User: The target is an acyltransferase from Hymenobacteraceae.

Target sequence: MKIIEPATTEQFEQYYRLRYQALREPWGQPEGSERLDDDASAIHAMLMNDAGEAVGVCRLHLNTLQEGQLRLMGIRKDQQGKQLGNKLIRYLEERARALGAERMTLEARDYAVNFYRRNGYEVVEKTYLLFGSIQHYRMAKQL

Starting minibinder: GLVEDIMEEAFDDGERKGDKRLLRAIIATLKKLLNDPKFVSKISEEDQDALIGIYVSSHKLAAQ

Here is the predicted structure of the unmutated complex.
């Protein structure tokens, strides 16, 4: 498996399809809801299997030159439980370090908090309910 | 807008052999401005995000 940053139309199509399938579709959200206004200024990472299929996605955005933010981590359903999210986190943390960022933050769903703790993140506050049901927590890590 | 004007002016002045030097100058300038609270307080959040986007893009291009 390897990580790429989408560049072609086909690569972005795979990237956004997986983002939708993992993070929007299970909650009945409409097509297009997987797109963020600030995606153009973010770094997008896509984990590819040896068959050239996307199995994981995540993005990095700089809130300031010192602080990056990970968003929209999604792993293809048949690939969950294989610790593939760790690869995306490490890749985007190194990208953030290369940009000069000193810390990383994220909003974790309630069941993902322990996953991010194992990657060195700590809960800093309880934040909001997405779609009226999904509790999120702000977590942070010094880079 | 301001961001497009900066990029167009830099591109028009550049030679191919000078492209990375120009990108490094853009990066250094944006780092100085975006770390200056007086500058940041005078621009919109939208403009700040756009300049951060150029900073990220310039790093990508300089690494090629």
């Amino acid at each position: 498996m390897k990580i790429i940053e989408p560049a072609t139309t086909e690569q972005f199509e795979q990237y956004y399809r997986l983002r939708y399938q993992a993070l929007r579709e299970p909650w009945g959200q409409p097509e297009g809801s997987e797109r963020l206004d600030d995606d153009a200024s973010a770094i997008h990472a896509m984990l590819m299997n040896d068959a050239g299929e996307a199995v994981g996605v995540c993005r990095l955005h700089l809130n300031t030159l010192q602080e990056g933010q990970l968003r929209l981590m999604g792993i293809r359903k048949d690939q969950q439980g294989k610790q593939l999210g760790n690869k995306l986190i490490r890749y985007l943390e190194e990208r953030a370090r290369a940009l000069g960022a000193e810390r990383m933050t994220l909003e974790a769903r309630d069941y993902a908090v322990n996953f991010y703790r194992r990657n060195g993140y700590e809960v800093v506050e309880k934040t909001y309910l997405l779609f009226g049901s999904i509790q999120h927590y702000r977590m942070a890590k010094q880079l | 807008g301001l961001v497009e004007d900066i990029m167009e002016e830099a591109f028009d002045d550049g030679e191919r052999k000078g492209d990375k030097r120009l990108l490094r100058a853009i990066i250094a300038t944006l780092k100085k401005l975006l770390n200056d609270p007086k500058f940041v307080s005078k621009i919109s959040e939208e403009d700040q995000d756009a300049l951060i986007g150029i900073y990220v893009s310039s790093h990508k291009l300089a690494a090629q």

Reply: Every structure and effect described here is a computed prediction, not a measurement.

User: Real talk, is the binder mutation Leu34Tyr good or bad news for binding?

Reply: Bad news: predicted binding suffers. Leu34, in the binder's second helix, rests against Leu65 in a target loop. With tyrosine there, the binder has no reliable placement, perhaps because the larger, more polar ring fits that hydrophobic spot poorly. The starting design remains the running best.

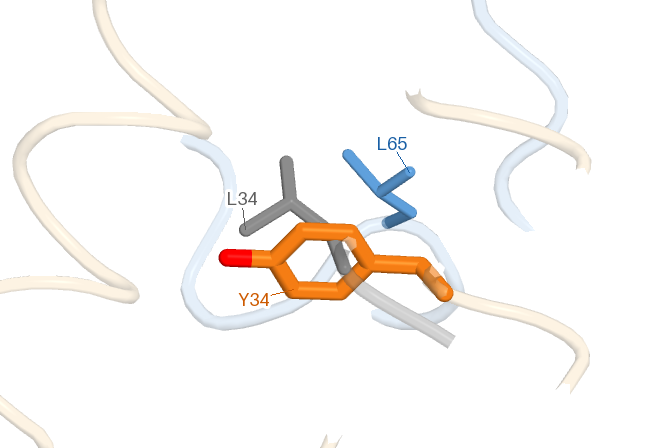
Leu34Tyr beside target Leu65, with the old side chain gray, the new one orange and the target blue. Here and below, any dashes link polar atoms that lie close in one sampled model; the text follows the consensus of the predictions, so the two can differ.

User: I need a short answer: what is the expected effect of Gly53Asn?

Reply: Essentially none, so it is not kept. Gly53, in the binder's fourth helix, only grazes target Ser41. Asparagine lies against that serine and hydrogen bonds to it, but the bond may merely replace those both groups could make with water.

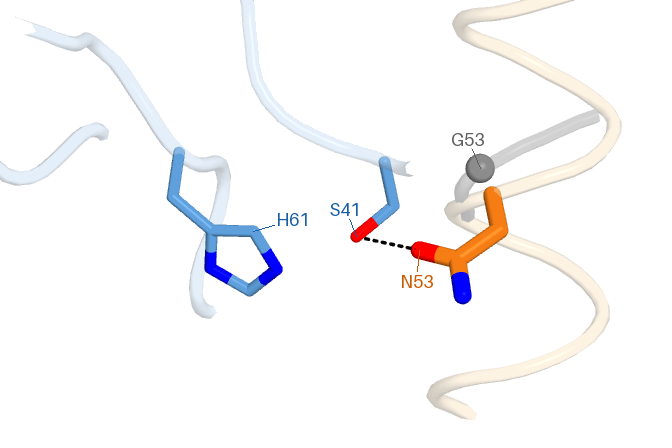
Gly53Asn with target Ser41 and His61.

User: Good or bad for binding: Lys60Gly?

Reply: Neither, as predicted, and the running best stands. Lys60 in the fourth helix leans on target Ile43, whereas glycine holds no lasting contact. Elsewhere, binder Asp49 gains hydrogen bonds to target Ser41 and His61, and binder Val56 meets target Leu99, which may offset the loss.

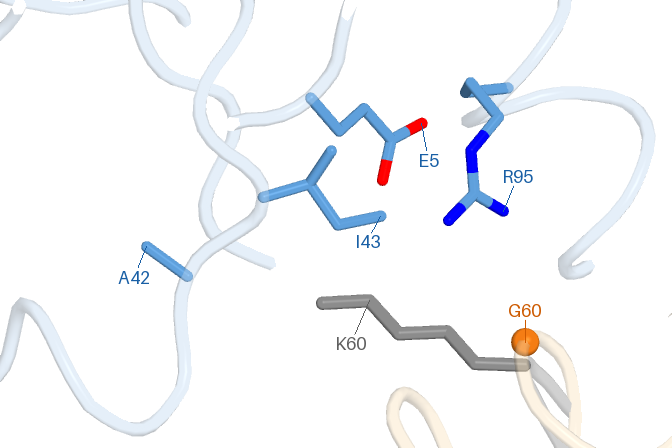
Lys60Gly with target Glu5, Ala42, Ile43 and Arg95.

User: What's the news for binding with Tyr55Gln?

Reply: Very bad: predicted binding falls sharply, so tyrosine stays. From the fourth helix, Tyr55 presses against target Leu62 and Leu65 and hydrogen bonds to the backbone of target Leu99. The glutamine candidate cannot be placed with confidence. Glutamine can form hydrogen bonds too, so the broad aromatic surface is probably what it lacks.

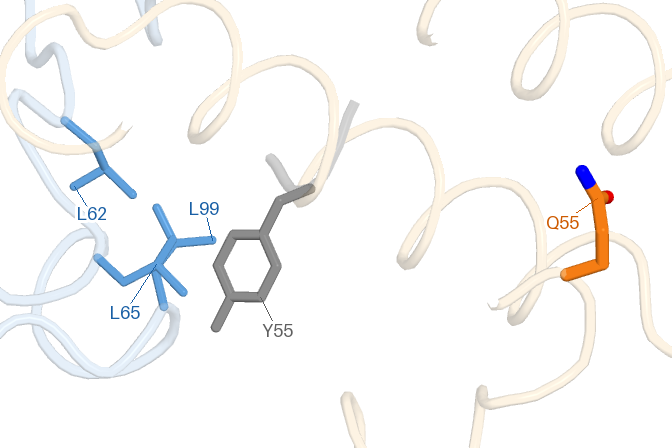
Tyr55Gln laid onto the earlier design's pose, with target Leu62, Leu65 and Leu99.

User: Briefly, what should I expect from Leu34Pro together with Asn35Gln?

Reply: They are expected to diminish binding greatly, and neither is kept. In the running best, these second-helix neighbors supply the contact with target Leu65 and a hydrogen bond to target Gln66, respectively. This candidate has no dependable bound arrangement. Proline may disrupt the helix, though the pair alone cannot show which mutation is responsible.

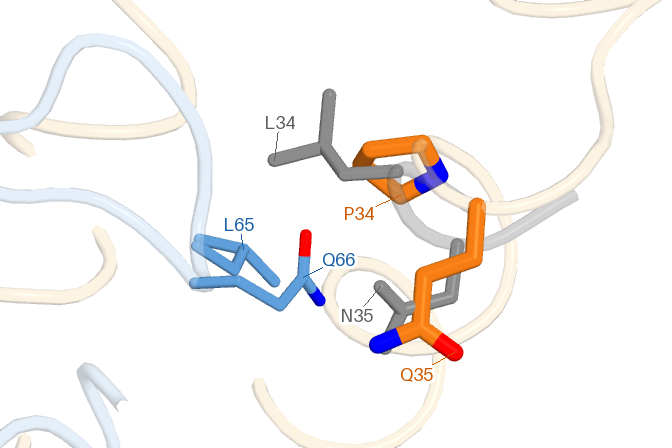
Leu34Pro and Asn35Gln laid onto the earlier design's pose, with target Leu65 and Gln66.

User: Is Gln48Tyr good or bad for binding?

Reply: Good: predicted binding improves, and this candidate becomes the running best. Gln48 in the fourth helix has no stable target contact, while tyrosine brushes target Asn63, Thr64 and Leu65. Binder Ile52, already against target Leu62 and Thr64, now reaches Leu65 too. The ring's own contacts are light, so some of the benefit may come from snugger packing nearby.

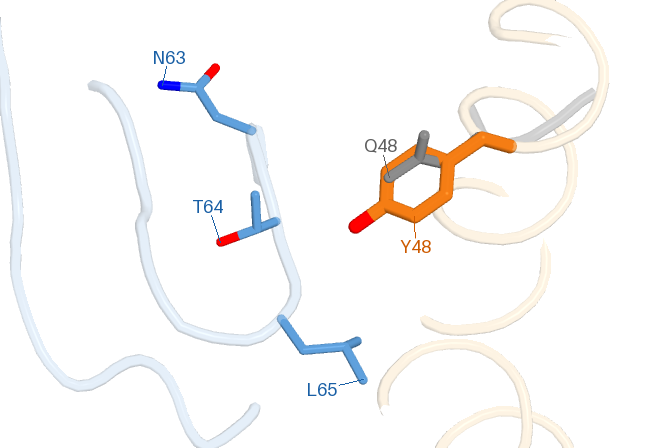
Gln48Tyr with target Asn63, Thr64 and Leu65.

User: Real talk, is Asn35Val plus Gly53Lys good or bad news?

Reply: Bad news: modelled binding suffers badly, and both are dropped. Valine cannot make Asn35's side-chain hydrogen bond to target Gln66, and lysine puts a long, charged chain where glycine skims target Ser41. No trustworthy placement emerges, and either mutation could be the cause.

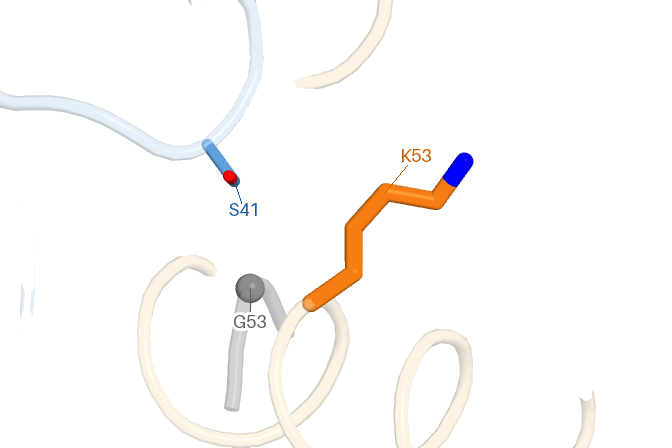
Gly53Lys laid onto the earlier design's pose, with target Ser41.

User: For my report, what is the expected effect of Asn35Thr?

Reply: It is expected to diminish binding, so asparagine stays. The hydrogen bond to target Gln66 gives way to faint contact with Leu65 and Gln66. Threonine is also polar, but its hydroxyl sits closer to the backbone and may not reach the same partner.

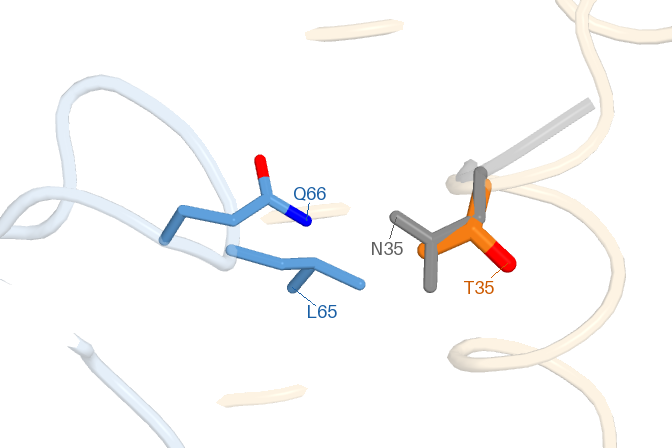
Asn35Thr with target Leu65 and Gln66.

User: Good or bad for binding: Asp49Lys with Ser57Asn?

Reply: Very good: predicted binding rises a great deal, and both join Tyr48 in the running best. Neither fourth-helix position has a steady target contact beforehand. Asn57 now hydrogen bonds to the backbone of Ala40 in a target loop, while Lys49 still has no regular partner. The new bond is a plausible contributor, but the charge reversal could matter too, and their shares cannot be separated.

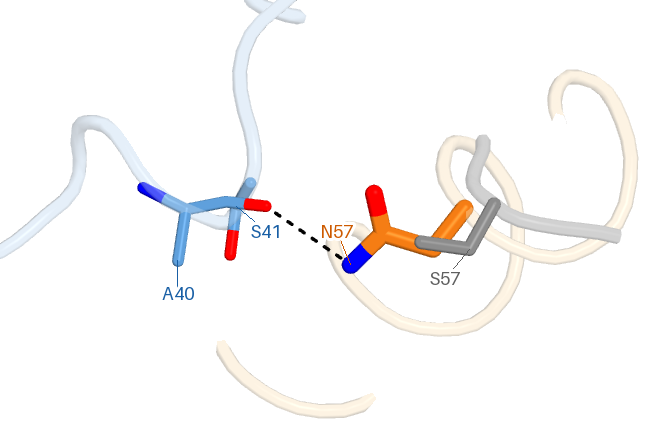
Ser57Asn with target Ala40 and Ser41.

User: What's the news on Leu34Phe combined with Gly53Ala?

Reply: Very bad: computed binding drops steeply, and the running best is unchanged. Phenylalanine still lies against target Leu65, and alanine grazes target Ser41 as glycine does. The contacts do not explain the loss or point to either mutation.

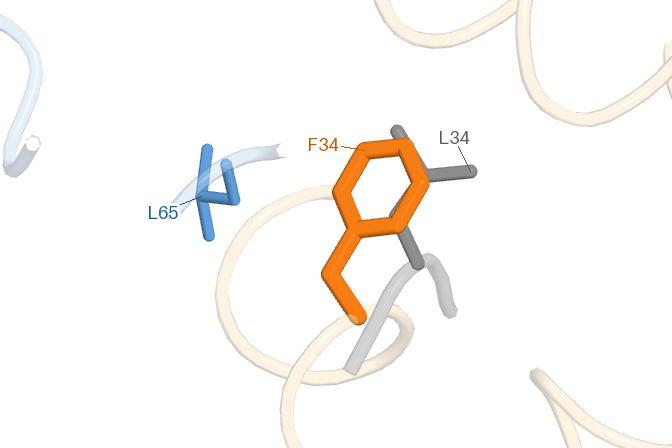
Leu34Phe with target Leu65.

User: In short, what is expected from Tyr48Arg plus Asn57Met?

Reply: They are expected to have no real effect, so Tyr48 and Asn57 stay. Arg48 replaces tyrosine's light contacts with a hydrogen bond to the backbone of target Asn63. Met57 gives up the bond to target Ala40 and settles against Ser41.

Elsewhere, binder Lys60 trades its contact with target Ile43, and a hydrogen bond it has by now to the backbone of target Ala42, for a salt bridge with target Glu5. Binder Val56 gains target Leu99, while binder Ile52 loses target Leu65. The gains and losses appear to cancel.

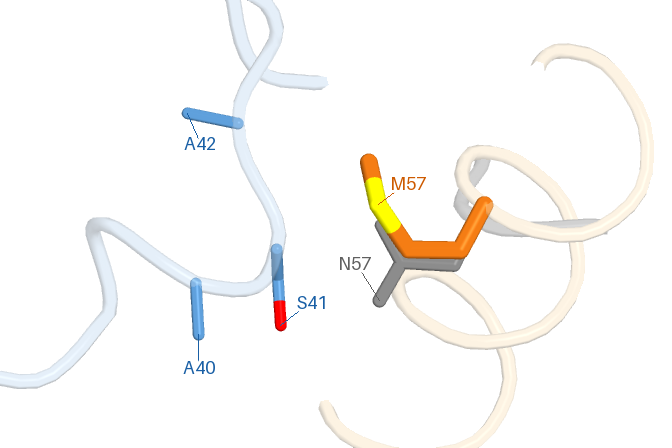
Asn57Met with target Ala40, Ser41 and Ala42.

User: Good or bad for binding: Glu9Arg?

Reply: Neither, by prediction, and it is not carried forward. Position 9 is in the binder's first helix, and neither glutamate nor arginine there keeps contact with the target, which fits the lack of effect.

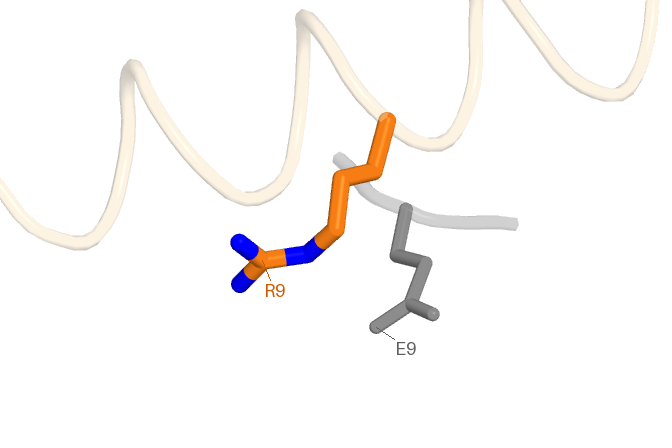
Glu9Arg with the old binder laid onto the new pose and no target residue close enough to draw.

User: Real talk, is Val56Pro good or bad news?

Reply: Bad news: predicted binding is far weaker, so valine stays. Val56 nestles against Ile43 and Leu62 on the target's strands, and the proline candidate finds no convincing position. Proline lacks the backbone amide hydrogen that a helix relies on, so it probably distorts the fourth helix, which carries most of the interface.

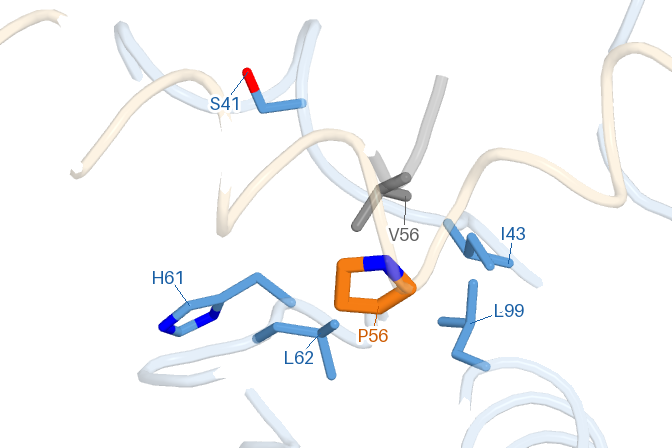
Val56Pro laid onto the earlier design's pose, with target Ser41, Ile43, His61, Leu62 and Leu99.

User: I need a short answer: what is the expected effect of Leu34Ile?

Reply: It is expected to diminish binding, and leucine is retained. Both side chains touch target Leu65, so the contacts alone give no reason. Isoleucine is the same size but branches nearer the backbone, which may suit the helix or the local fit less well.

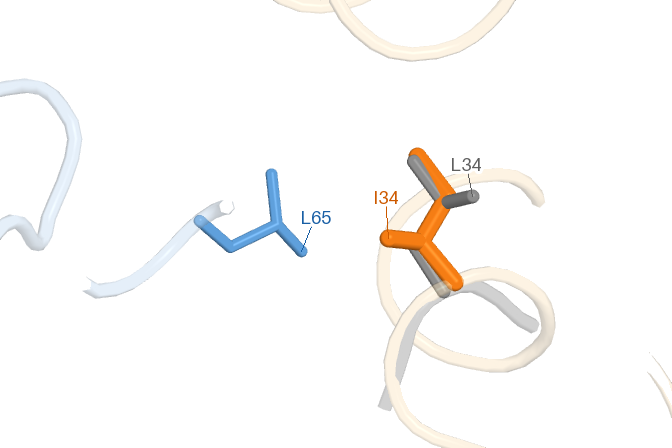
Leu34Ile with target Leu65.

User: Is Glu4Arg good or bad for binding?

Reply: Good: predicted binding improves, and Arg4 enters the running best. This first-helix position has no persistent target contact before or after, so contacts do not explain the gain. An effect on the binder's fold or longer-range electrostatics is possible, though the neutral Glu9Arg argues against a general reward for positive charge.

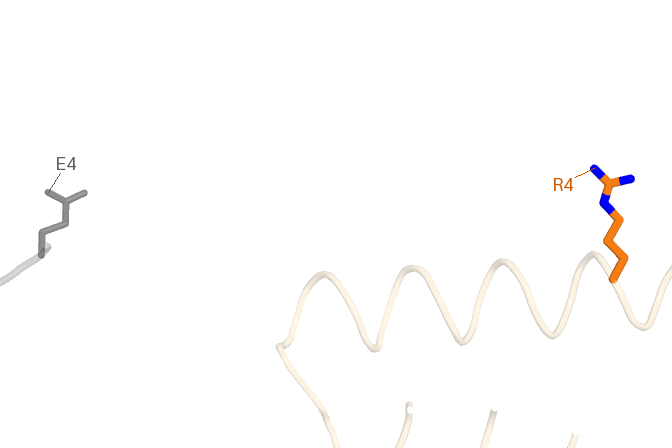
Glu4Arg with the old binder laid onto the new pose and no target residue close enough to draw.

User: What's the news for binding with Leu34Pro by itself?

Reply: Very bad: predicted binding falls sharply, and the mutation is dropped. Leucine's contact with target Leu65 disappears, and proline makes no steady replacement. It may also bend the second helix. This suggests that proline would be enough to account for the earlier loss alongside Asn35Gln.

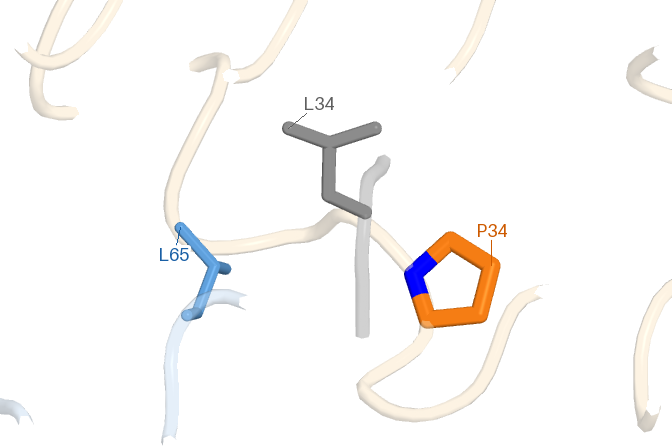
Leu34Pro with target Leu65.

User: Which candidate is best overall?

Reply: The one carrying Glu4Arg, Gln48Tyr, Asp49Lys and Ser57Asn. Its predicted binding is far better than the starting design's, and its interface is modelled with confidence.

Final sequence: GLVRDIMEEAFDDGERKGDKRLLRAIIATLKKLLNDPKFVSKISEEDYKALIGIYVNSHKLAAQ

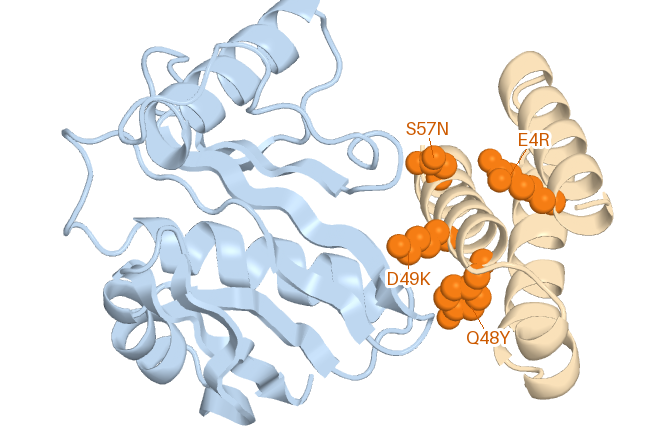
The whole final complex, with the target pale blue, the binder pale orange and the side chains that differ from the start as orange spheres.

User: What does this target want from a binder?

Reply: The predictions favor hydrophobic cover over target Ile43, Leu62, Leu65 and Leu99. The binder's fourth helix supplies most of it through aliphatic Ile52 and Val56, the ring of His59, and aromatic Tyr55, which also hydrogen bonds to the target backbone. The second helix adds Leu34, where leucine's particular shape seems to count.

Around that patch, they favor polar side chains that reach a partner: binder Asn35 to target Gln66, and binder Asn57 to the backbone of target Ala40, though Asn57's benefit is seen only together with Lys49. Tyrosine is preferred to glutamine at binder position 48, and arginine to glutamate at position 4, the latter for no visible reason. The edges allow some freedom, since Gly53Asn, Lys60Gly and the pair Tyr48Arg and Asn57Met each change little.

The predictions argue against proline at binder positions 34 and 56, tyrosine or isoleucine at 34, threonine at 35 and glutamine at 55. They favor keeping both helices and the hydrophobic center intact while varying the rim, where an added hydrogen bond does not always bring a gain.